The target was a putative PIN family toxin component of a toxin-antitoxin system from Sphaerochaeta.

Target sequence: MRRLFVVIDTNVLVSAMIKYDSNPGQVIEFAFKGEFIPVLNEQIVSEYKEVLARPKFKLTEELISFIIDGIVDKAVMIEAEEIKIDMPDPKDVVFYAVTMEAKKLTDTYLVTGNLKHFPSRSFIVTPKQLLEVLSLRR

Starting nanobody, numbered sequentially along the chain: EVQLQASGGGLVQAGGSLRLSCAASRSISDFTLMGWYRQAPGKQRELVASIFRLGATLYPDSVKGRFAISRDNAENTVYLQMNSLKPEDTAVYYCNTAIGGRGEFWGQGTQVTVSS

In silico complex, binder last:
Amino acid sequence: MRRLFVVIDTNVLVSAMIKYDSNPGQVIEFAFKGEFIPVLNEQIVSEYKEVLARPKFKLTEELISFIIDGIVDKAVMIEAEEIKIDMPDPKDVVFYAVTMEAKKLTDTYLVTGNLKHFPSRSFIVTPKQLLEVLSLRR
Amino acid sequence: EVQLQASGGGLVQAGGSLRLSCAASRSISDFTLMGWYRQAPGKQRELVASIFRLGATLYPDSVKGRFAISRDNAENTVYLQMNSLKPEDTAVYYCNTAIGGRGEFWGQGTQVTVSS
């Protein structure tokens, strides 16, 4: 059975680093364990670095780089053409665009902590919902 | 606050093995992330192993396949098994924990010296 592709919204990674005993935390550990294949592009990786480096999260650059490198090591890099879509936060368009491109190849989900920022789609899910999807595919 | 105590350093010949221990003052199952860093004189500190709450581990390429991090929740202890040691592994080794939203906490270092 093919492993799922998953595009990870930045807020899921942030939530995981703030409270590791959580559904976002488990999603990130499953990425490290290879339970799904993360899908990234350079813009997404750059956003991860920028957001995690905010002083309020109290993370060192060494730890941030180590975590991001761990995700990248498991990931497939997919670039997507710009999509014209009206979203509450324009920075979220890249996550949706990369998701749509990845879906051309195989089953793909976008995991986000804030469903309201994206169109309502069956493949755009919360961390809890993604964990349920993964458990059913075992 | 979490108190961490690293031990098990020493002198070892190249090709040898050493096991470091890091005892925590609280249950390690409550921690976000446990890890080992090292720092050689005049060098920047570098992360060499991390272990997550559910057992996922990460290593940089420089030690991958030679170092193994593990934990024993009953003893509140994290271990670093170092095999096939090289002179460039010589450093002071520190254990650390990252508790989300509260920052990182460090143990005292233990010296590892690898002779040719």
């Amino acid at each position: 059975m093919r492993r799922l592709f998953v595009v990870i919204d930045t807020n899921v990674l942030v939530s995981a680093m703030i409270k590791y005993d959580s559904n976002p935390g488990q999603v990130i550990e499953f990425a490290f364990k290879g339970e799904f294949i993360p899908v990234l592009n350079e813009q997404i990786v750059s956003e991860y670095k920028e957001v995690l480096a905010r002083p309020k999260f109290k993370l060192t650059e060494e730890l941030i780089s180590f975590i991001i490198d761990g995700i990248v090591d498991k990931a497939v890099m997919i670039e997507a053409e710009e999509i014209k879509i009206d979203m509450p936060d324009p920075k979220d368009v890249v996550f949706y665009a990369v998701t749509m491109e990845a879906k051309k190849l195989t089953d793909t989900y976008l995991v986000t902590g804030n469903l309201k920022h994206f169109p309502s789609r069956s493949f755009i899910v919360t961390p809890k919902q993604l964990l349920e999807v993964l458990s059913l595919r075992r | 606050e979490v108190q961490l105590q690293a031990s098990g350093g020493g002198l070892v010949q190249a090709g040898g093995s050493l096991r470091l221990s890091c005892a925590a003052s609280r249950s390690i199952s409550d921690f976000t992330l446990m890890g080992w860093y090292r720092q050689a004189p005049g060098k920047q500190r570098e992360l060499v192993a991390s272990i997550f709450r559910l057992g996922a581990t990460l290593y940089p390429d420089s030690v991958k396949g030679r170092f193994a991090i593990s934990r024993d929740n009953a003893e509140n202890t994290v271990y670093l098994q170092m095999n096939s040691l090289k002179p460039e592994d010589t450093a002071v080794y520190y254990c650390n924990t990252a508790i989300g939203g509260r920052g990182e906490f460090w143990g005292q270092g233990t010296q590892v010296t690898v002779s040719s």

All structures and changes in binding were computed from modelled interfaces, not measured.

The first trial combined F52Y, L54S and L58V in CDR2, and was predicted to bind far worse than the starting design, which remained the template (the best design so far). The original side chains had covered a patch on the target's helices: F52 lay against target E29, F32 and I67, L54 against Q26 and E29, and L58 against F32, F66 and G70. The variant could not be placed reliably. Adding a hydroxyl and shortening both leucines probably weakened this nonpolar cover.

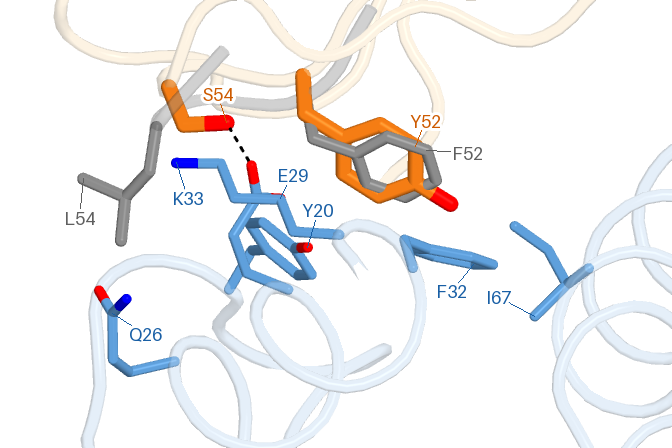
F52Y and L54S near target E29, F32 and I67, with old side chains gray, new ones orange and target residues blue. The close-ups each come from a single predicted structure, whose polar contacts are dashed; the discussion ignores those that don't recur across predictions.

With L54R, A98L and G101L, the predicted interaction benefited, and this variant became the template. R54 kept the leucine's contacts with target Q26 and E29, adding packing on Y20, a hydrogen bond to Q26 and a salt bridge to D21. In CDR3, where alanine and glycine had only grazed the target, L98 reached target L59 and L101 met I18 and F57. Filling this hydrophobic surface plausibly helped, although no change was tested alone.

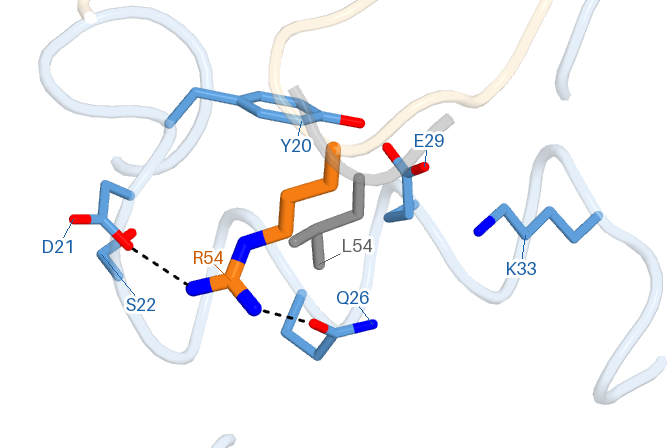
L54R near target Y20, D21, Q26 and E29.

R53W with R54D was judged strongly destabilizing for modelled binding. Both arginines had formed salt bridges with target D21. No dependable pose emerged, but the pair removed positive charge and put an aspartate near target D21 and E29, where repulsion would be expected.

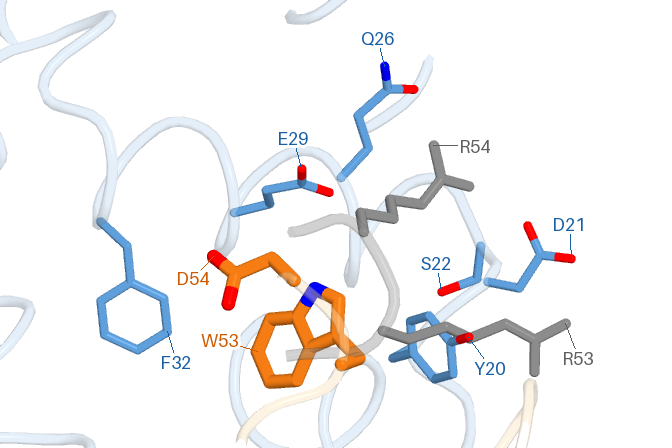
R53W and R54D near target Y20, D21 and E29.

Predicted binding fell sharply with T32L and Y59W. Binder T32, in CDR1, had rested on target Y20, while binder Y59 only brushed F66. The variant's placement was uncertain, and these modest contacts did not explain the loss.

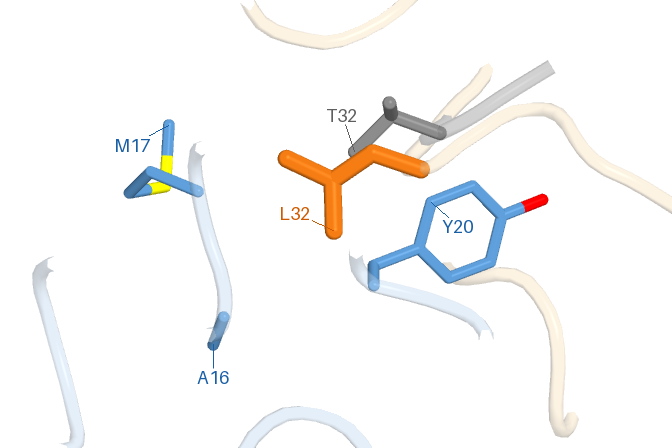
T32L beside target A16, M17 and Y20.

Compared with the template, F52V with R54S was predicted to be far worse. F52 had by now settled against target Y20 and F32, and R54 spanned the surface from Y20 to E29. No convincing complex formed, perhaps because valine and serine were too short to reach these partners.

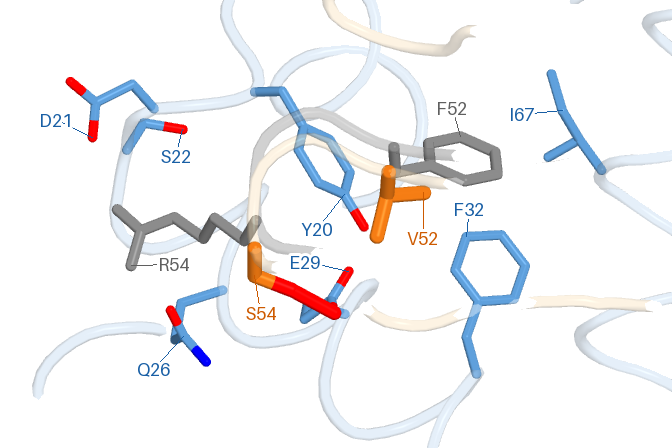
F52V and R54S near target Y20, D21, E29 and F32.

The modelled interaction suffered greatly with F52M, L101M and R102H, and the binder shifted. M52 lay on target F66 instead of Y20 and F32, M101 made no lasting contact, and H102 grazed I18 rather than K58. Binder R53 also lost its salt bridge to target D21. Flexible methionines may have held the loops less firmly than the residues they replaced.

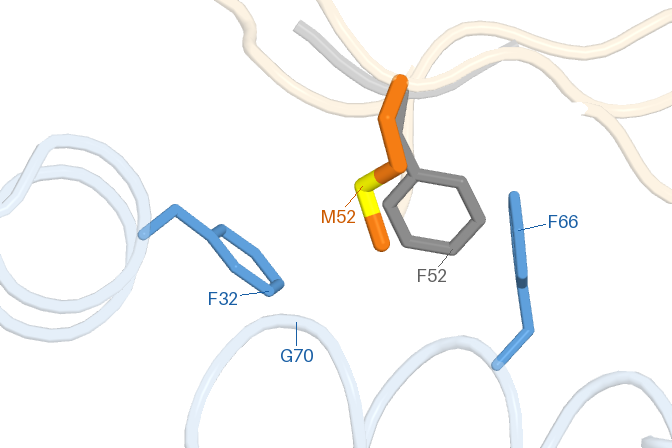
F52M near target F32, F66 and G70, with the old binder laid onto the new pose.

The computed verdict on R54F, Y59Q and E104D was a large destabilization, with no trustworthy pose. Phenylalanine could not reproduce the polar bonds of R54, and the shorter aspartate may have missed the hydrogen bond from E104 to target T60. Binder Y59 had made little contact to lose.

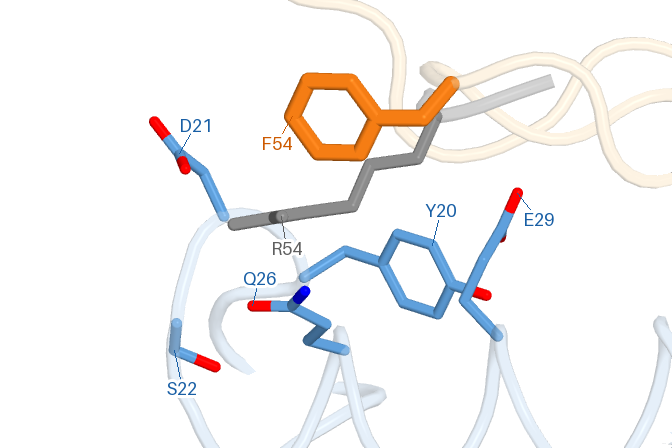
R54F near target Y20, D21, Q26 and E29.

S50F, G55Y and G103I left predicted binding about the same, and were not retained. F50 extended the serine's contact with target F66 to L63 and I67, Y55 preserved a backbone hydrogen bond to E29, and I103 found no steady partner. Binder F52 and R53, however, lost packing on target Y20 and D21, so gains and losses may have cancelled.

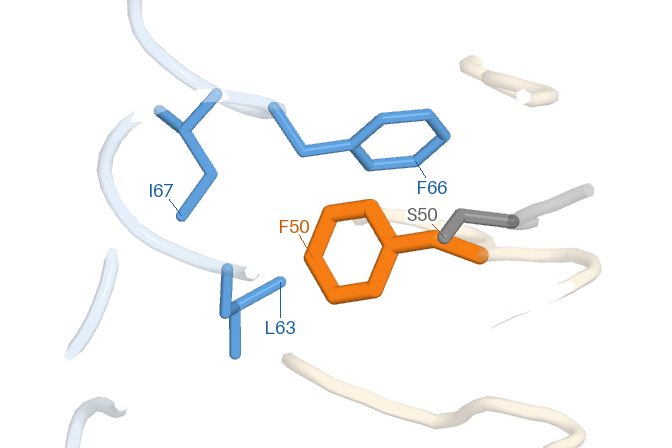
S50F beside target L63, F66 and I67.

The variant carrying F52S and L58Q ranked far below the template in predicted binding and had no reliable pose. Both original residues had packed against target F32. Polar replacements were presumably poor partners for that ring and for nearby F66.

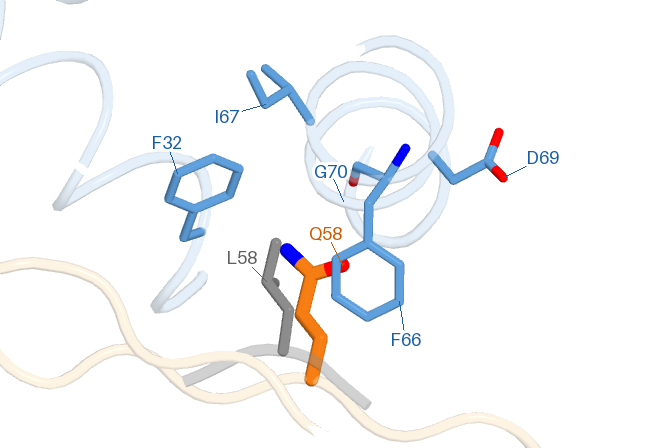
L58Q near target F32, F66 and G70.

The predicted interaction deteriorated markedly with L33Y and G103R. Y33 made fuller contact with target L63 than the leucine had, whereas R103 engaged nothing consistently. Binder L47 lost its backbone hydrogen bond to target E62, but L101 gained packing on M17 and L59, so the contacts gave no clear explanation.

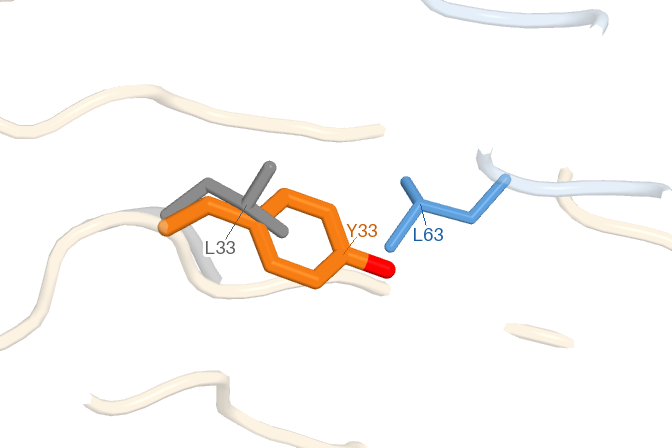
L33Y beside target L63.

R54Y, G55K and L58Y were together strongly destabilizing in the prediction, leaving the pose unresolved. The template's CDR2 had fitted closely here, with the G55 backbone bonded to target E29 and L58 lying against G70. The new side chains may have crowded that fit, though glycine itself was not essential, since Y55 had been tolerated.

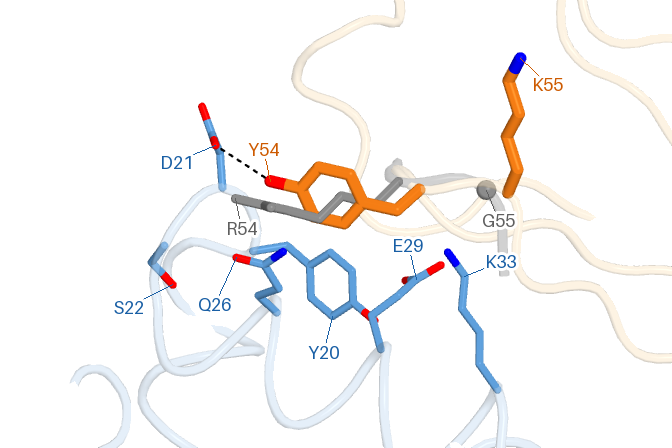
R54Y and G55K near target D21, Q26, E29 and K33.

A large decrease in computed binding followed F52M with G100F, again without a credible pose. The ring facing target Y20 and F32 was removed, while a bulky one was introduced where glycine had skimmed M17 and I18. Either lost packing or crowding could have been responsible.

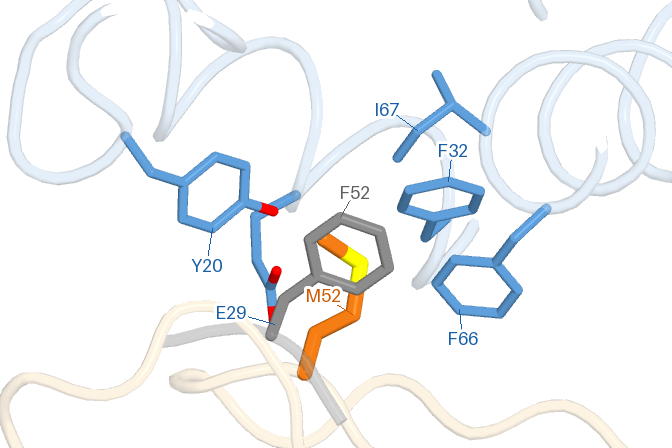
F52M near target Y20, F32 and I67.

Set against the template, F52L, R54Y and L101D gave far worse predicted binding. L52 still touched target Y20 and F32, and Y54 kept the arginine's packing, with a hydrogen bond to D21 replacing the salt bridge. D101, however, largely withdrew from target I18 and F57. A carboxylate on that hydrophobic patch was a likely cost, though it could not be separated from the other changes.

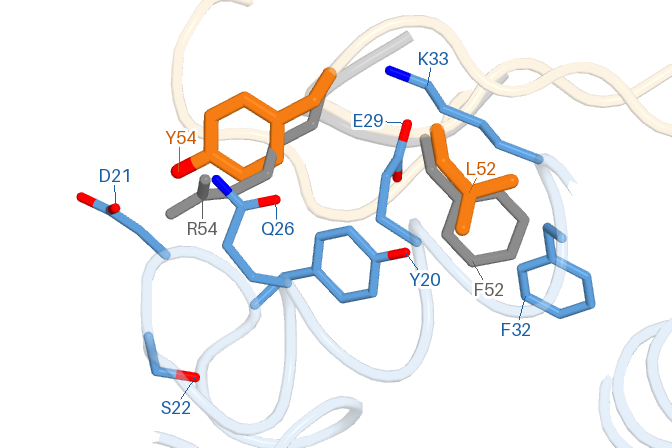
F52L and R54Y near target Y20, D21, E29 and F32.

The modelled interaction gained from T32I and M34V, and both passed into the template. I32 retained the contact with target Y20 and added M17, while position 34 had no steady target contact before or after. Isoleucine keeps threonine's branching near the backbone but replaces its hydroxyl with hydrocarbon, which may explain why it suited a site where leucine had been part of an unfavorable pair. An indirect effect of V34 remained possible.

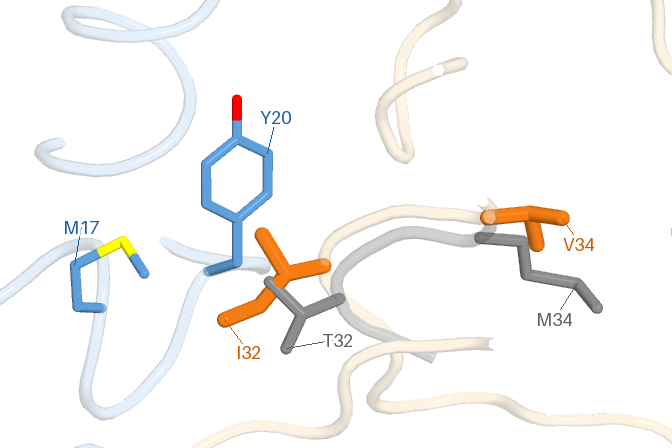
T32I and M34V, shown with target M17 and Y20.

L58I with L98E proved highly destabilizing for predicted binding, and the binder could not be positioned with confidence. Glutamate brought a charge to the site where L98 had packed on target L59, probably an unfavorable exchange. Isoleucine may also have fitted less well than leucine against target F32, F66 and G70.

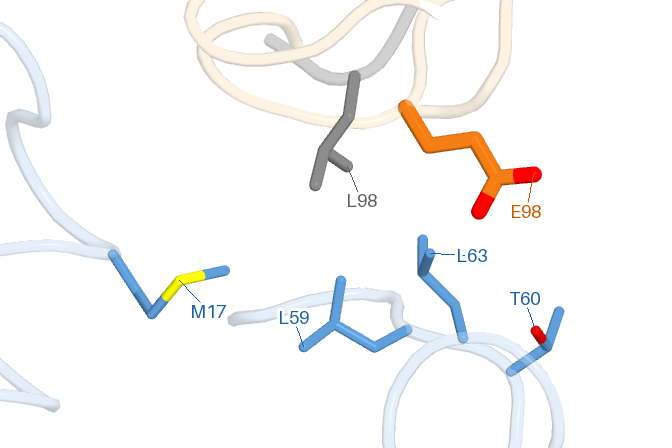
L98E near target M17, L59 and L63, with the variant laid onto the earlier design's pose.

Computed binding dropped steeply with L33M, A56H and L101H, which yielded no dependable structure. Binder L33 had been peripheral, but A56 had nestled against target E29, F32 and K33, and L101 against I18, K56 and F57. Histidine was possibly too large for the first of these sites and too polar for the second.

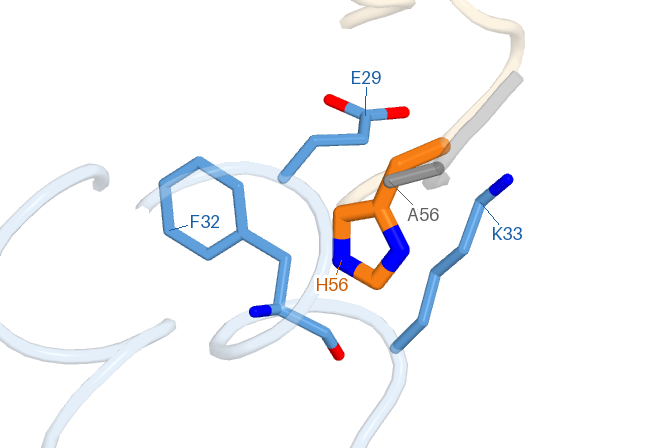
A56H beside target E29, F32 and K33.

R53A with R54L was predicted to be roughly equivalent to the template, which was kept. Neither arginine's salt bridge to target D21 survived, yet A53 still touched Y20 and L54 packed along Y20, D21, Q26 and E29. The bridges thus appeared dispensable when nonpolar packing took their place.

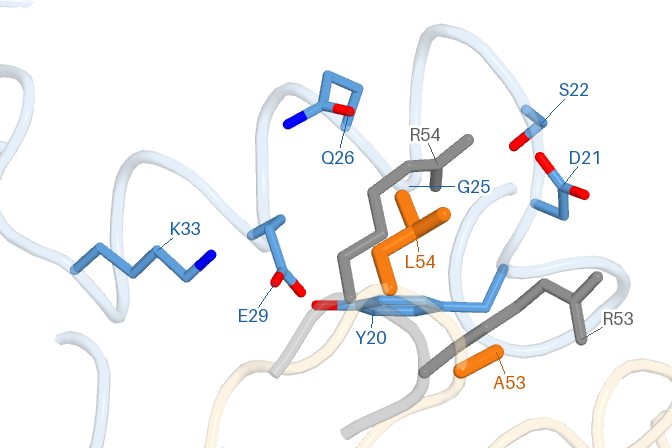
R53A and R54L near target Y20, D21, Q26 and E29.

The predicted interaction improved with R54L and G100S, and both were adopted. L54 gave up its predecessor's salt bridge but packed on target Y20, Q26 and E29, with R53 still paired to D21. Where glycine had made only glancing contact, S100 hydrogen-bonded to the backbone of target M17 and I18. A small hydroxyl suits such exposed main chain, although the gain could also have come from leucine working alongside R53.

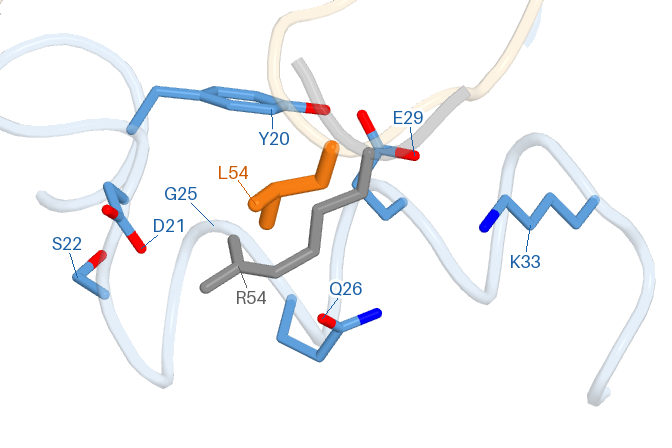
R54L near target Y20, D21, Q26 and E29.

This variant was the best overall, with a confidently modelled interface and far better predicted binding than the start. It carried T32I, M34V, A98L, G100S and G101L, position 54 having returned to leucine.

Final sequence: EVQLQASGGGLVQAGGSLRLSCAASRSISDFILVGWYRQAPGKQRELVASIFRLGATLYPDSVKGRFAISRDNAENTVYLQMNSLKPEDTAVYYCNTLISLRGEFWGQGTQVTVSS

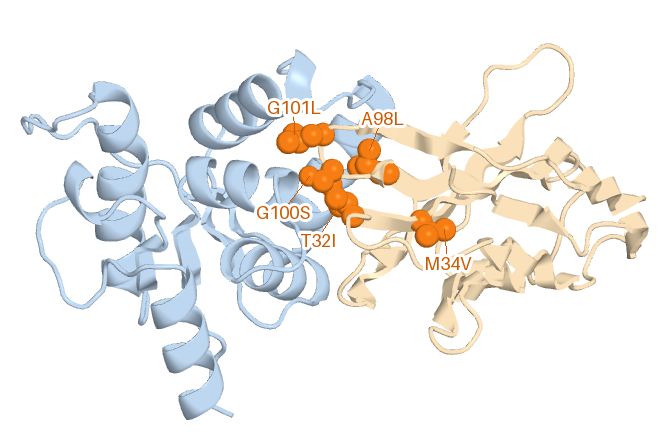
The final complex, with the target pale blue, the binder pale orange and side chains that differ from the start as orange spheres.

The predictions favored a largely hydrophobic interface centered on CDR2. Binder F52 covered target Y20, F32 and I67, and L58 covered F32, F66 and G70, supported by L47, S50 and P60 on F66. Every variant altering 52 or 58 was predicted to bind far worse, though always with other changes present. Position 54 accepted leucine or arginine along target Q26 and E29, the backbone of residues 54 to 56 bonded to E29, and a small alanine suited 56. R53 complemented target D21 but did not appear indispensable.

Around this core, the predictions favored isoleucine at binder 32 against target M17 and Y20, leucine at 98 against L59 and L63, leucine at 101 against K56 and F57, and serine at 100 for the backbone of M17 and I18. As far as combined changes could show, they argued against acidic residues at binder 54, 98 or 101, serine or aromatic residues at 54, bulky rings at 56 or 100, and polar or shortened replacements for F52 and L58.